Side-chain replacements in a minibinder against a Bacillales cytoplasmic protein

The target is a cytoplasmic protein from Bacillales, or possibly one domain of it: MEYNQQVKNRLRRIEGQLKGVLSMMEQGKDCRDVVTQLSAARSAIDRTMGVIVSSNLEQCVRESLQHGEPTEGLVQEAVQLLVKSR

Our starting binder is: SNMTPEERKERIKKLKIQLKHLRILLAVVKARIAYTKRLIAALKPSAKEEREEKEEILGLFKRIKEMVEEKIKENEEEVKELES

Predicted starting complex, target first:
């Protein structure tokens, strides 16, 4: 799968968030503030995974329709996304 | 076209099977678009990152919808031509 720049930028933002959490720990910040920031990073990871899976479906649809391949697998993938993603 | 009658029948059958799958896919994609729009509408103004993610997903599914709709139209036109 080819990953676009927007997805990579999401990951770079997550990297910055984690670096920020480490800095808070080194400064002796309150544990509740540290966990709150870490939870925000976890949420950003979850959102990035959702974008990656949805992007994969778009790529699969484009490739299948360009080659005239059977389309049953696309239905199965789309249903999986509906069930698993919010 | 240079198709034999048997080849023509087989092509029509394949196109109709593809149309069945594409129409189901379109229905699923439309449901996902509608659901994602409802999620966006329910977001608090402060949920900027969540809104950004859902808008990106909405755009992806809208693009999928357009590709599927175009393919359905192409296949419907080919079936019509072959049956005429």
């Amino acid at each position: 799968m080819e990953y676009n720049q927007q997805v990579k930028n999401r990951l770079r933002r997550i990297e910055g968030q984690l670096k920020g959490v480490l800095s808070m720990m080194e400064q002796g910040k309150d544990c509740r503030d540290v966990v709150t920031q870490l939870s925000a990073a976890r949420s950003a990871i979850d959102r990035t995974m959702g974008v990656i899976v949805s992007s994969n479906l778009e790529q699969c649809v484009r490739e299948s329709l360009q080659h005239g391949e059977p389309t049953e697998g696309l239905v199965q993938e789309a249903v999986q996304l509906l069930v698993k993603s919010r | 076209s240079n198709m034999t009658p048997e080849e023509r029948k087989e092509r029509i059958k394949k196109l109709k099977i593809q149309l069945k799958h594409l129409r189901i896919l379109l229905a699923v994609v439309k449901a996902r678009i509608a659901y994602t729009k409802r999620l966006i509408a329910a977001l608090k103004p402060s949920a900027k990152e969540e809104r950004e993610e859902k808008e990106e997903i909405l755009g992806l599914f809208k693009r999928i919808k357009e590709m599927v709709e175009e393919k359905i139209k192409e296949n419907e036109e080919e079936v019509k031509e072959l049956e005429s």

All structures and binding effects here are predicted rather than measured, and they may be mistaken.

1. We begin with R32L, L39Q and M67K. Put simply, this variant is predicted to stick far less tightly than the template, our best design so far, which changes only when a variant beats it. In the template, binder Arg32 on helix 1 lies against target Leu82 and hydrogen-bonds to Ser85. Binder Met67 on helix 2 meets target Val61 and Arg62, while binder Leu39 has no stable partner. A lysine near that target arginine might be repelled, but the variant cannot be placed reliably, and no replacement can be blamed alone.

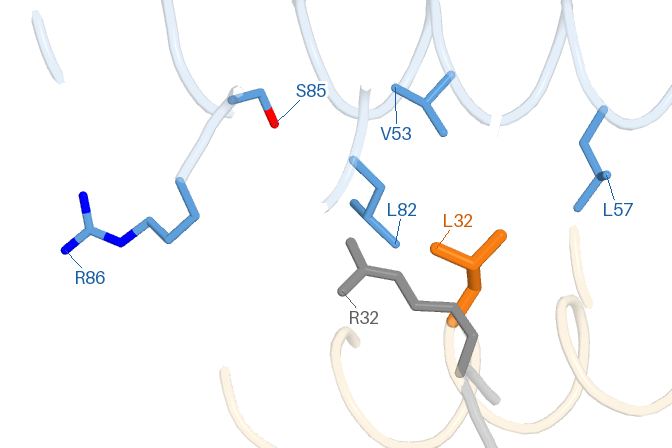
R32L near target Leu82, Ser85 and Arg86, with the old side chain gray, the new one orange and target residues blue. The close-ups each come from a single predicted structure, whose polar contacts are dashed; only those that persist from model to model count as bonds in the text.

2. Next comes K71R, on helix 2. Computationally, this variant binds comparably to the template, so we keep lysine. Binder Lys71 rests against target Leu65; arginine does the same and adds a hydrogen bond to its backbone. Either long, positive side chain seems to serve, and the extra bond brings no evident gain.

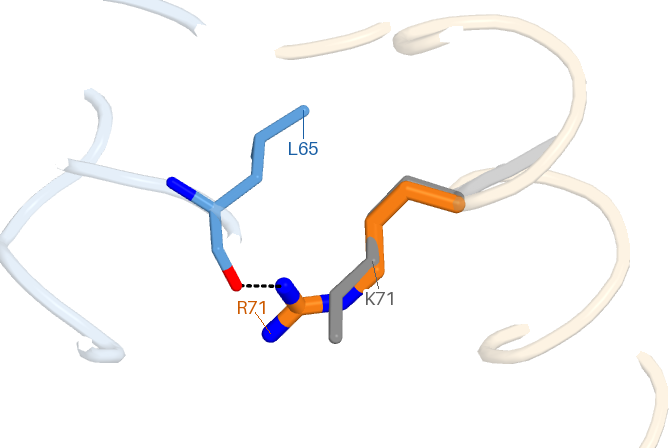
K71R beside target Leu65.

3. Now take R32P, E53K and I57V. On this prediction, they would make binding far weaker. In the template, binder Glu53 and Ile57 sit against target Arg47 and Val51, respectively. The variant has no dependable placement, so we can only infer causes: proline may disrupt helix 1, lysine brings positive charge toward an arginine, and valine offers less nonpolar surface.

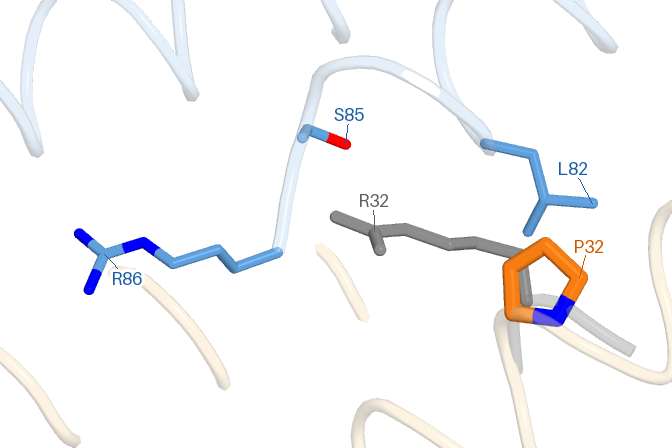
R32P overlaid on the template's pose, with target Leu82, Ser85 and Arg86.

4. This variant combines H21E, R32Y and E53D. In short, we expect it to stick less tightly. Binder His21, on helix 1, hydrogen-bonds to target Thr71 and touches Glu72, so a glutamate in its place could face a like charge. That is only a possibility, because the new contacts are uncertain and the replacements come together.

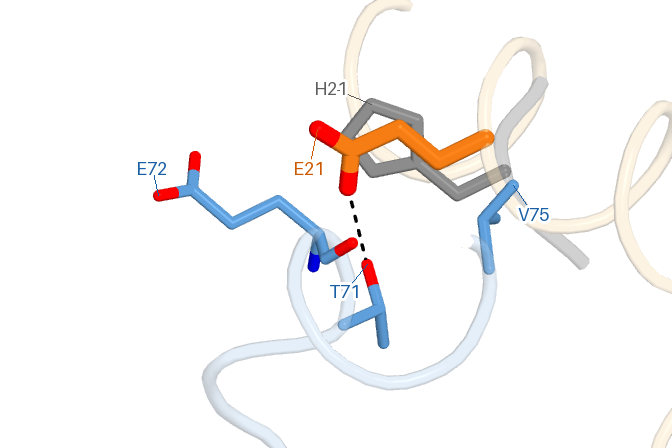
H21E with target Thr71, Glu72 and Val75.

5. Here we have K71M alone. The computed binding compares very unfavorably with the template's. Methionine might seem a natural partner for target Leu65, yet no convincing complex emerges. Since lysine and arginine are both tolerated at binder position 71, a charged tip may matter, although the contact with leucine does not explain why.

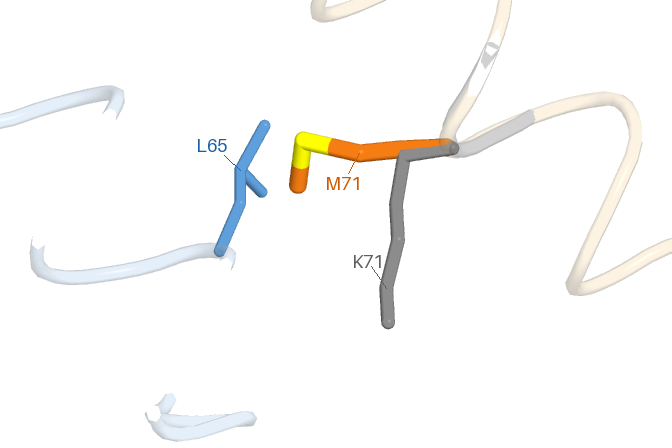
K71M overlaid on the template's pose, next to target Leu65.

6. Consider R32F by itself. On this prediction, binding would be weaker. Phenylalanine could plausibly cover target Leu82, but its ring cannot supply the hydrogen bond from binder Arg32 to target Ser85. That bond may matter in this particular template, though we cannot say with confidence where the ring goes.

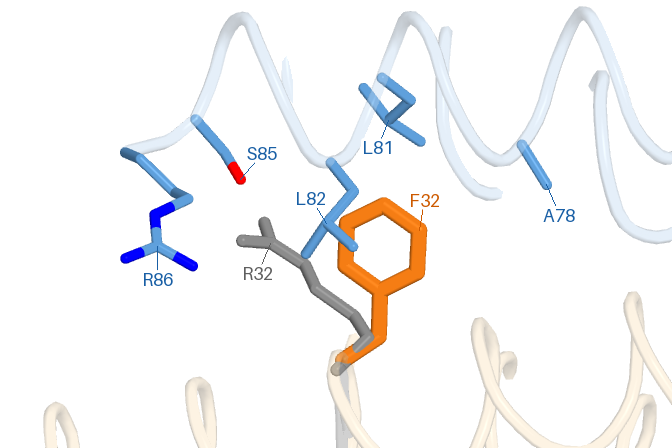
R32F among target Ala78, Leu81, Leu82, Ser85 and Arg86.

7. L25M and I64V change one residue on each helix. Put simply, the modelled binder holds on less tightly. In the template, binder Leu25 contacts target Leu74, and binder Ile64 nestles among target Leu57, Glu58 and Val61. A more flexible methionine or a smaller valine may fit this largely nonpolar surface less well, but the variant's own geometry is unresolved.

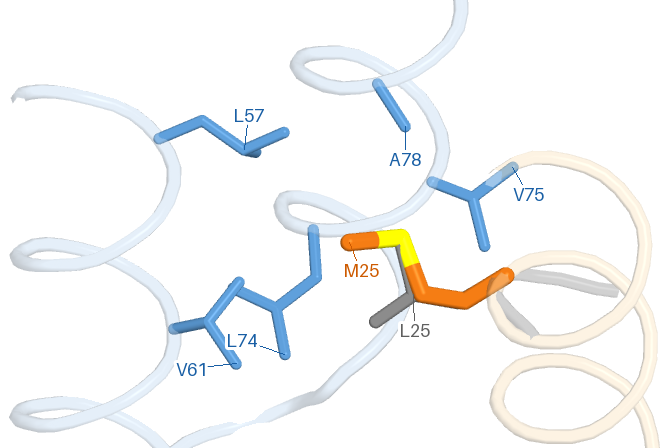
L25M with target Leu57, Val61, Leu74, Val75 and Ala78.

8. We turn to Q18R, L22M and Y35E, all on helix 1. Computationally, this variant binds much less favorably than the template. Binder Gln18 and Leu22 only graze the target around Thr71, whereas binder Tyr35 leans on target Arg86. You might expect glutamate to pair with that arginine, but there is no trustworthy arrangement to inspect, and the old contacts leave the size of the loss unexplained.

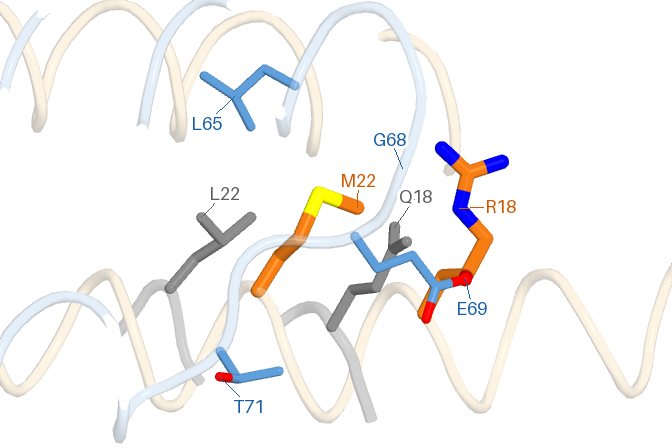
Q18R and L22M near target Leu65, Gly68, Glu69 and Thr71.

9. L22M now comes with I24L. The prediction is that binding would be about the same, and neither is carried forward. Binder Met22 makes fuller contact with target Leu65 and Thr71, and binder Leu24 meets target Val75 as isoleucine does. Binder Leu25 and Val28 also pick up target Val75 and Val79, respectively. So added contact need not mean a better design.

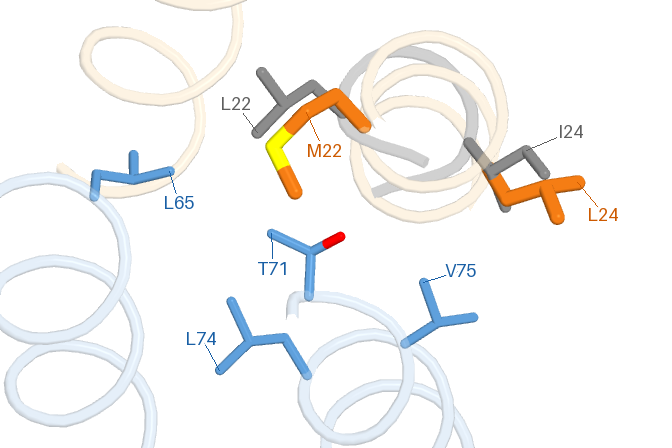
L22M and I24L with target Leu65, Thr71, Leu74 and Val75.

10. The next replacement is L60H, on helix 2. Put simply, it is predicted to make the binder stick more tightly, and this variant becomes the template. Binder Leu60 lies on a polar patch, target Ser54, Ser55 and Glu58. Histidine stays against the serines and hydrogen-bonds to the glutamate, probably suiting the patch by combining bulk with polarity. Nearby, binder Glu53 gains a salt bridge to target Arg10, and binder Ile57 reaches target Gly50.

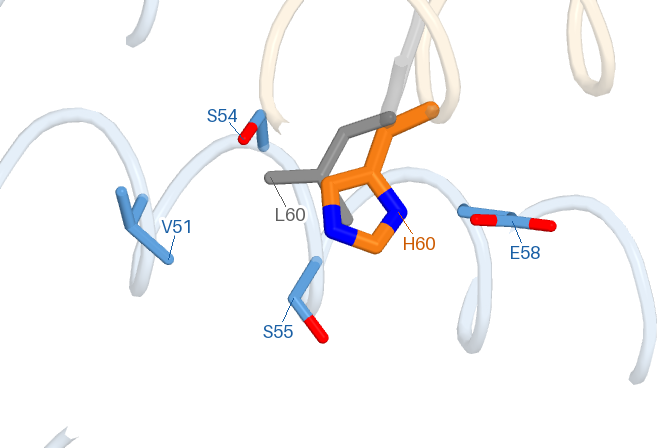
L60H with target Val51, Ser54, Ser55 and Glu58.

11. Onto that template go L25F, R32M and F61I. The computed binding compares unfavorably. Binder Phe25 meets target Val61 and Val75 instead of Leu74. Binder Met32 keeps target Leu82 but gives up hydrogen bonding to Ser85, and binder Ile61 loses the phenylalanine's contact with target Ser54 and Leu81. Binder His21 and Leu22 also come away from target Thr71. Any of these changes could contribute.

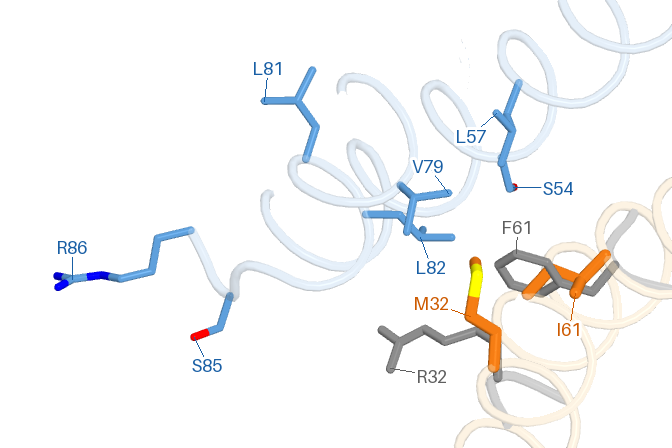
R32M and F61I with target Ser54, Leu81, Leu82, Ser85 and their neighbors.

12. Now consider L22S, Y35W and E49W. On this prediction, they would weaken binding greatly. Binder Ser22 no longer rests on target Thr71, and binder Trp35 lacks the hydrogen bond that tyrosine makes to the target Arg86 backbone in this template. Binder Trp49 merely brushes target Arg13, where glutamate forms a salt bridge. The bond from binder His21 to target Thr71 goes too, so lost polar pairing is a plausible cause.

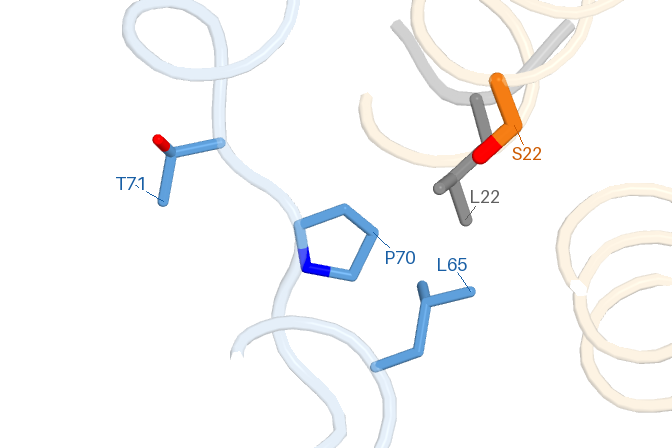
L22S near target Leu65, Pro70 and Thr71.

13. E50W, F61W and I64S all lie on helix 2. In plain terms, we expect a far looser hold on the target. In the template, binder Glu50 touches target Arg47, while binder Phe61 and Ile64 cover a surface that includes target Leu81, Leu57 and Val61. Tryptophans could crowd the interface, and serine could leave nonpolar surface uncovered, but without a reliable complex these remain inferences.

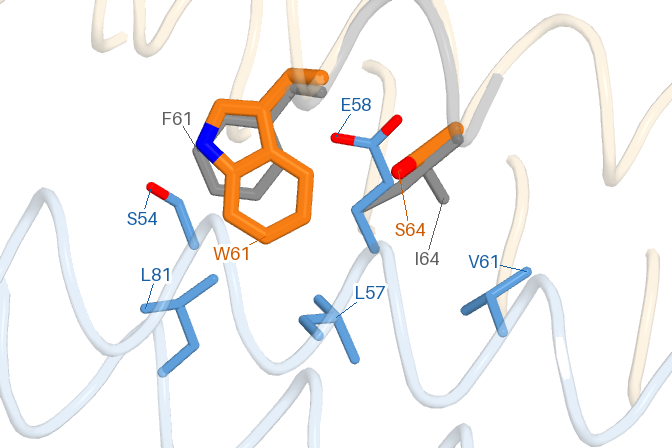
F61W and I64S overlaid on the template's pose, with target Ser54, Leu57, Glu58, Val61 and Leu81.

14. This variant carries L39K and K54Y. Computationally, it binds more favorably than the template and takes its place. On helix 2, binder Lys54 has no lasting contact, whereas Tyr54 settles against target Arg47. An aromatic ring suits arginine's flat charged group, and removing a nearby positive charge may help. Binder position 39 has no steady partner before or after, but we cannot separate the replacements' effects. Meanwhile binder His21 gains contact with target Val75, and binder Arg32 reaches target Arg86 and hydrogen-bonds to its backbone.

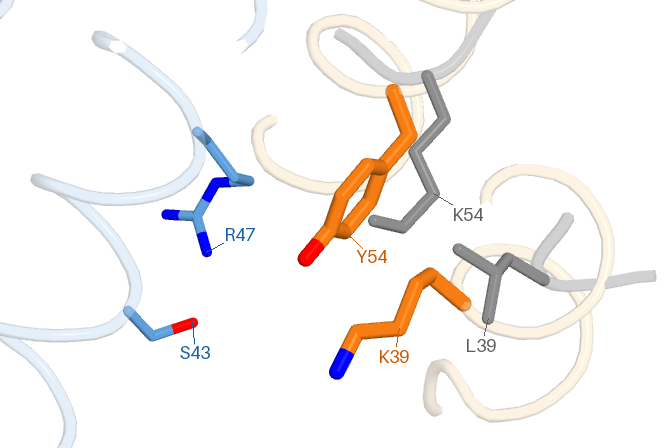
K54Y and L39K, shown with target Ser43 and Arg47.

15. Next are H21K and R32F. By this prediction, binding would be essentially unchanged, so the template stays. Binder Lys21 trades histidine's hydrogen bonds to target Thr71 and the Glu72 backbone for a salt bridge with that glutamate. Binder Phe32 keeps only target Leu82, which binder Val28 no longer touches. R32F alone is unfavorable in variant 6, so either the salt bridge compensates or this template depends less on arginine.

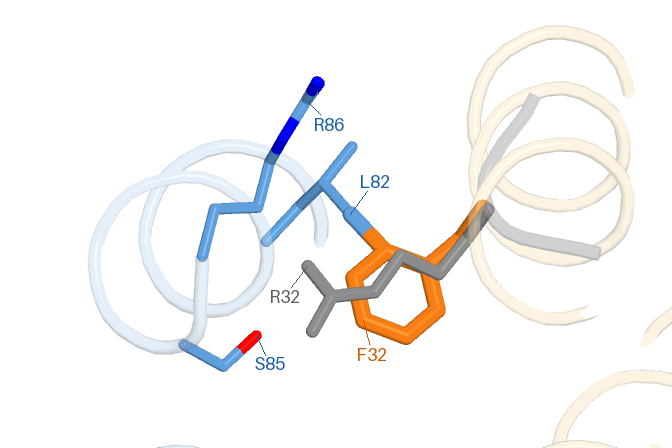
R32F beside target Leu82, Ser85 and Arg86.

16. Here H21F is paired with E53D. Put simply, the modelled binder sticks about as before, and again we keep the template. Binder Phe21 lies against target Glu72 and Val75 without histidine's hydrogen bonds, suggesting that they are dispensable here. Binder Asp53, although shorter than glutamate, preserves the salt bridges to target Arg10 and Arg47.

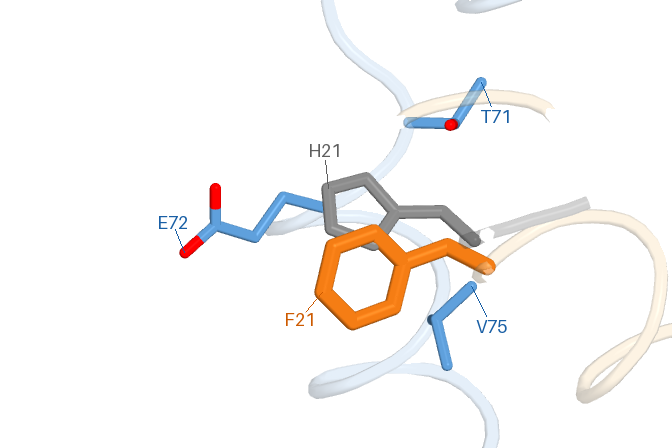
H21F with target Thr71, Glu72 and Val75.

17. We move to H60S and M67I. Computationally, this variant binds less favorably than the template. Binder Ser60 still hydrogen-bonds to target Glu58 and touches Ser54, but loses Ser55. Binder Ile67 keeps target Val61 and Arg62 and adds Leu65. Elsewhere, binder Ile57 gains target Arg47, while binder Arg32 loses its bond to the target Arg86 backbone. Histidine's bulk may matter, or branched isoleucine may fit less comfortably than methionine.

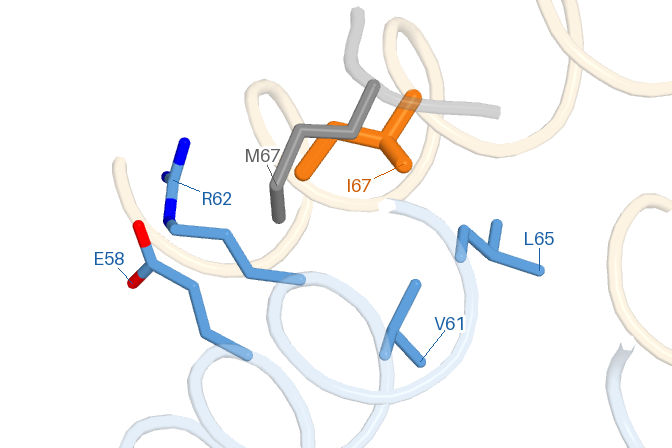
M67I among target Glu58, Val61, Arg62 and Leu65.

18. Now take R32L, Y35K and E53D. On this prediction, they would make binding stronger, and all are carried forward. Binder Leu32 gives up arginine's hydrogen bonds and sits against target Leu81 and Leu82. Binder Lys35, replacing a tyrosine that hardly reaches the target, hydrogen-bonds to the side chain and backbone of target Ser85. Binder Asp53 retains the bridges to target Arg10 and Arg47. Binder Leu25 gains target Val75, and binder Val28 gains target Ala78 and Val79, though binder His21 and Phe61 shed some contact. Perhaps lysine takes over arginine's polar role, which might help explain why R32L fares differently here than in variant 1, but no replacement is isolated.

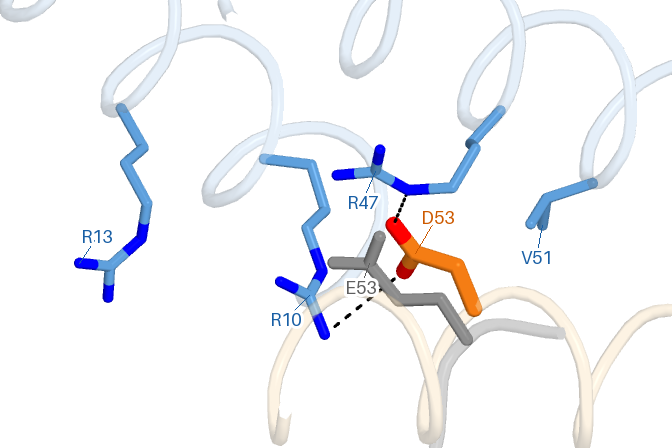
E53D with target Arg10, Arg13, Arg47 and Val51.

Variant 18 is the best overall, with predicted binding far better than the start's and a confidently modelled interface. It carries R32L, Y35K, L39K, E53D, K54Y and L60H: SNMTPEERKERIKKLKIQLKHLRILLAVVKALIAKTKRKIAALKPSAKEEREDYEEILGHFKRIKEMVEEKIKENEEEVKELES

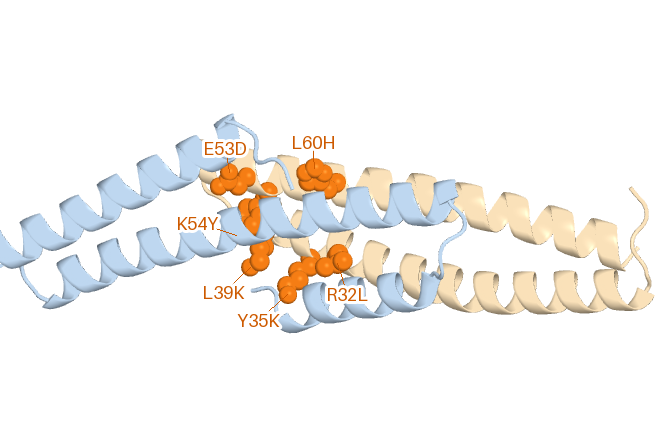
The whole final complex, with the target pale blue, the binder pale orange and side chains that differ from the start as orange spheres.

So what does this target want? The predictions favor a nonpolar center. On helix 1, binder Ile24, Leu25, Val28, Ala31 and Leu32 cover the target helix from Leu74 to Leu82. On helix 2, binder Ile57, Phe61, Ile64 and Met67 cover target Val51, Leu81, Leu57 and Val61. Beside them, the target's polar patch at Ser54, Ser55 and Glu58 prefers histidine to leucine at binder position 60, the only gain traced to a single replacement.

Around that center, the predictions favor acidic residues at binder positions 49 and 53, facing target Arg13, Arg10 and Arg47, with binder Tyr54 alongside. They also favor a hydrogen-bond donor at binder position 32 or 35 for the target's terminal loop, where binder Lys39 also reaches the target Arg86 backbone in the final model. Binder position 71 takes lysine or arginine, while position 21 appears more permissive, accepting lysine or phenylalanine in the combinations tried.

The clearest thing to avoid is methionine at binder position 71. With less certainty, because they come in groups, the predictions also discourage proline within helix 1, like charges facing each other at binder positions 21, 53 and 67, and resizing the nonpolar side chains at binder positions 25, 61 and 64.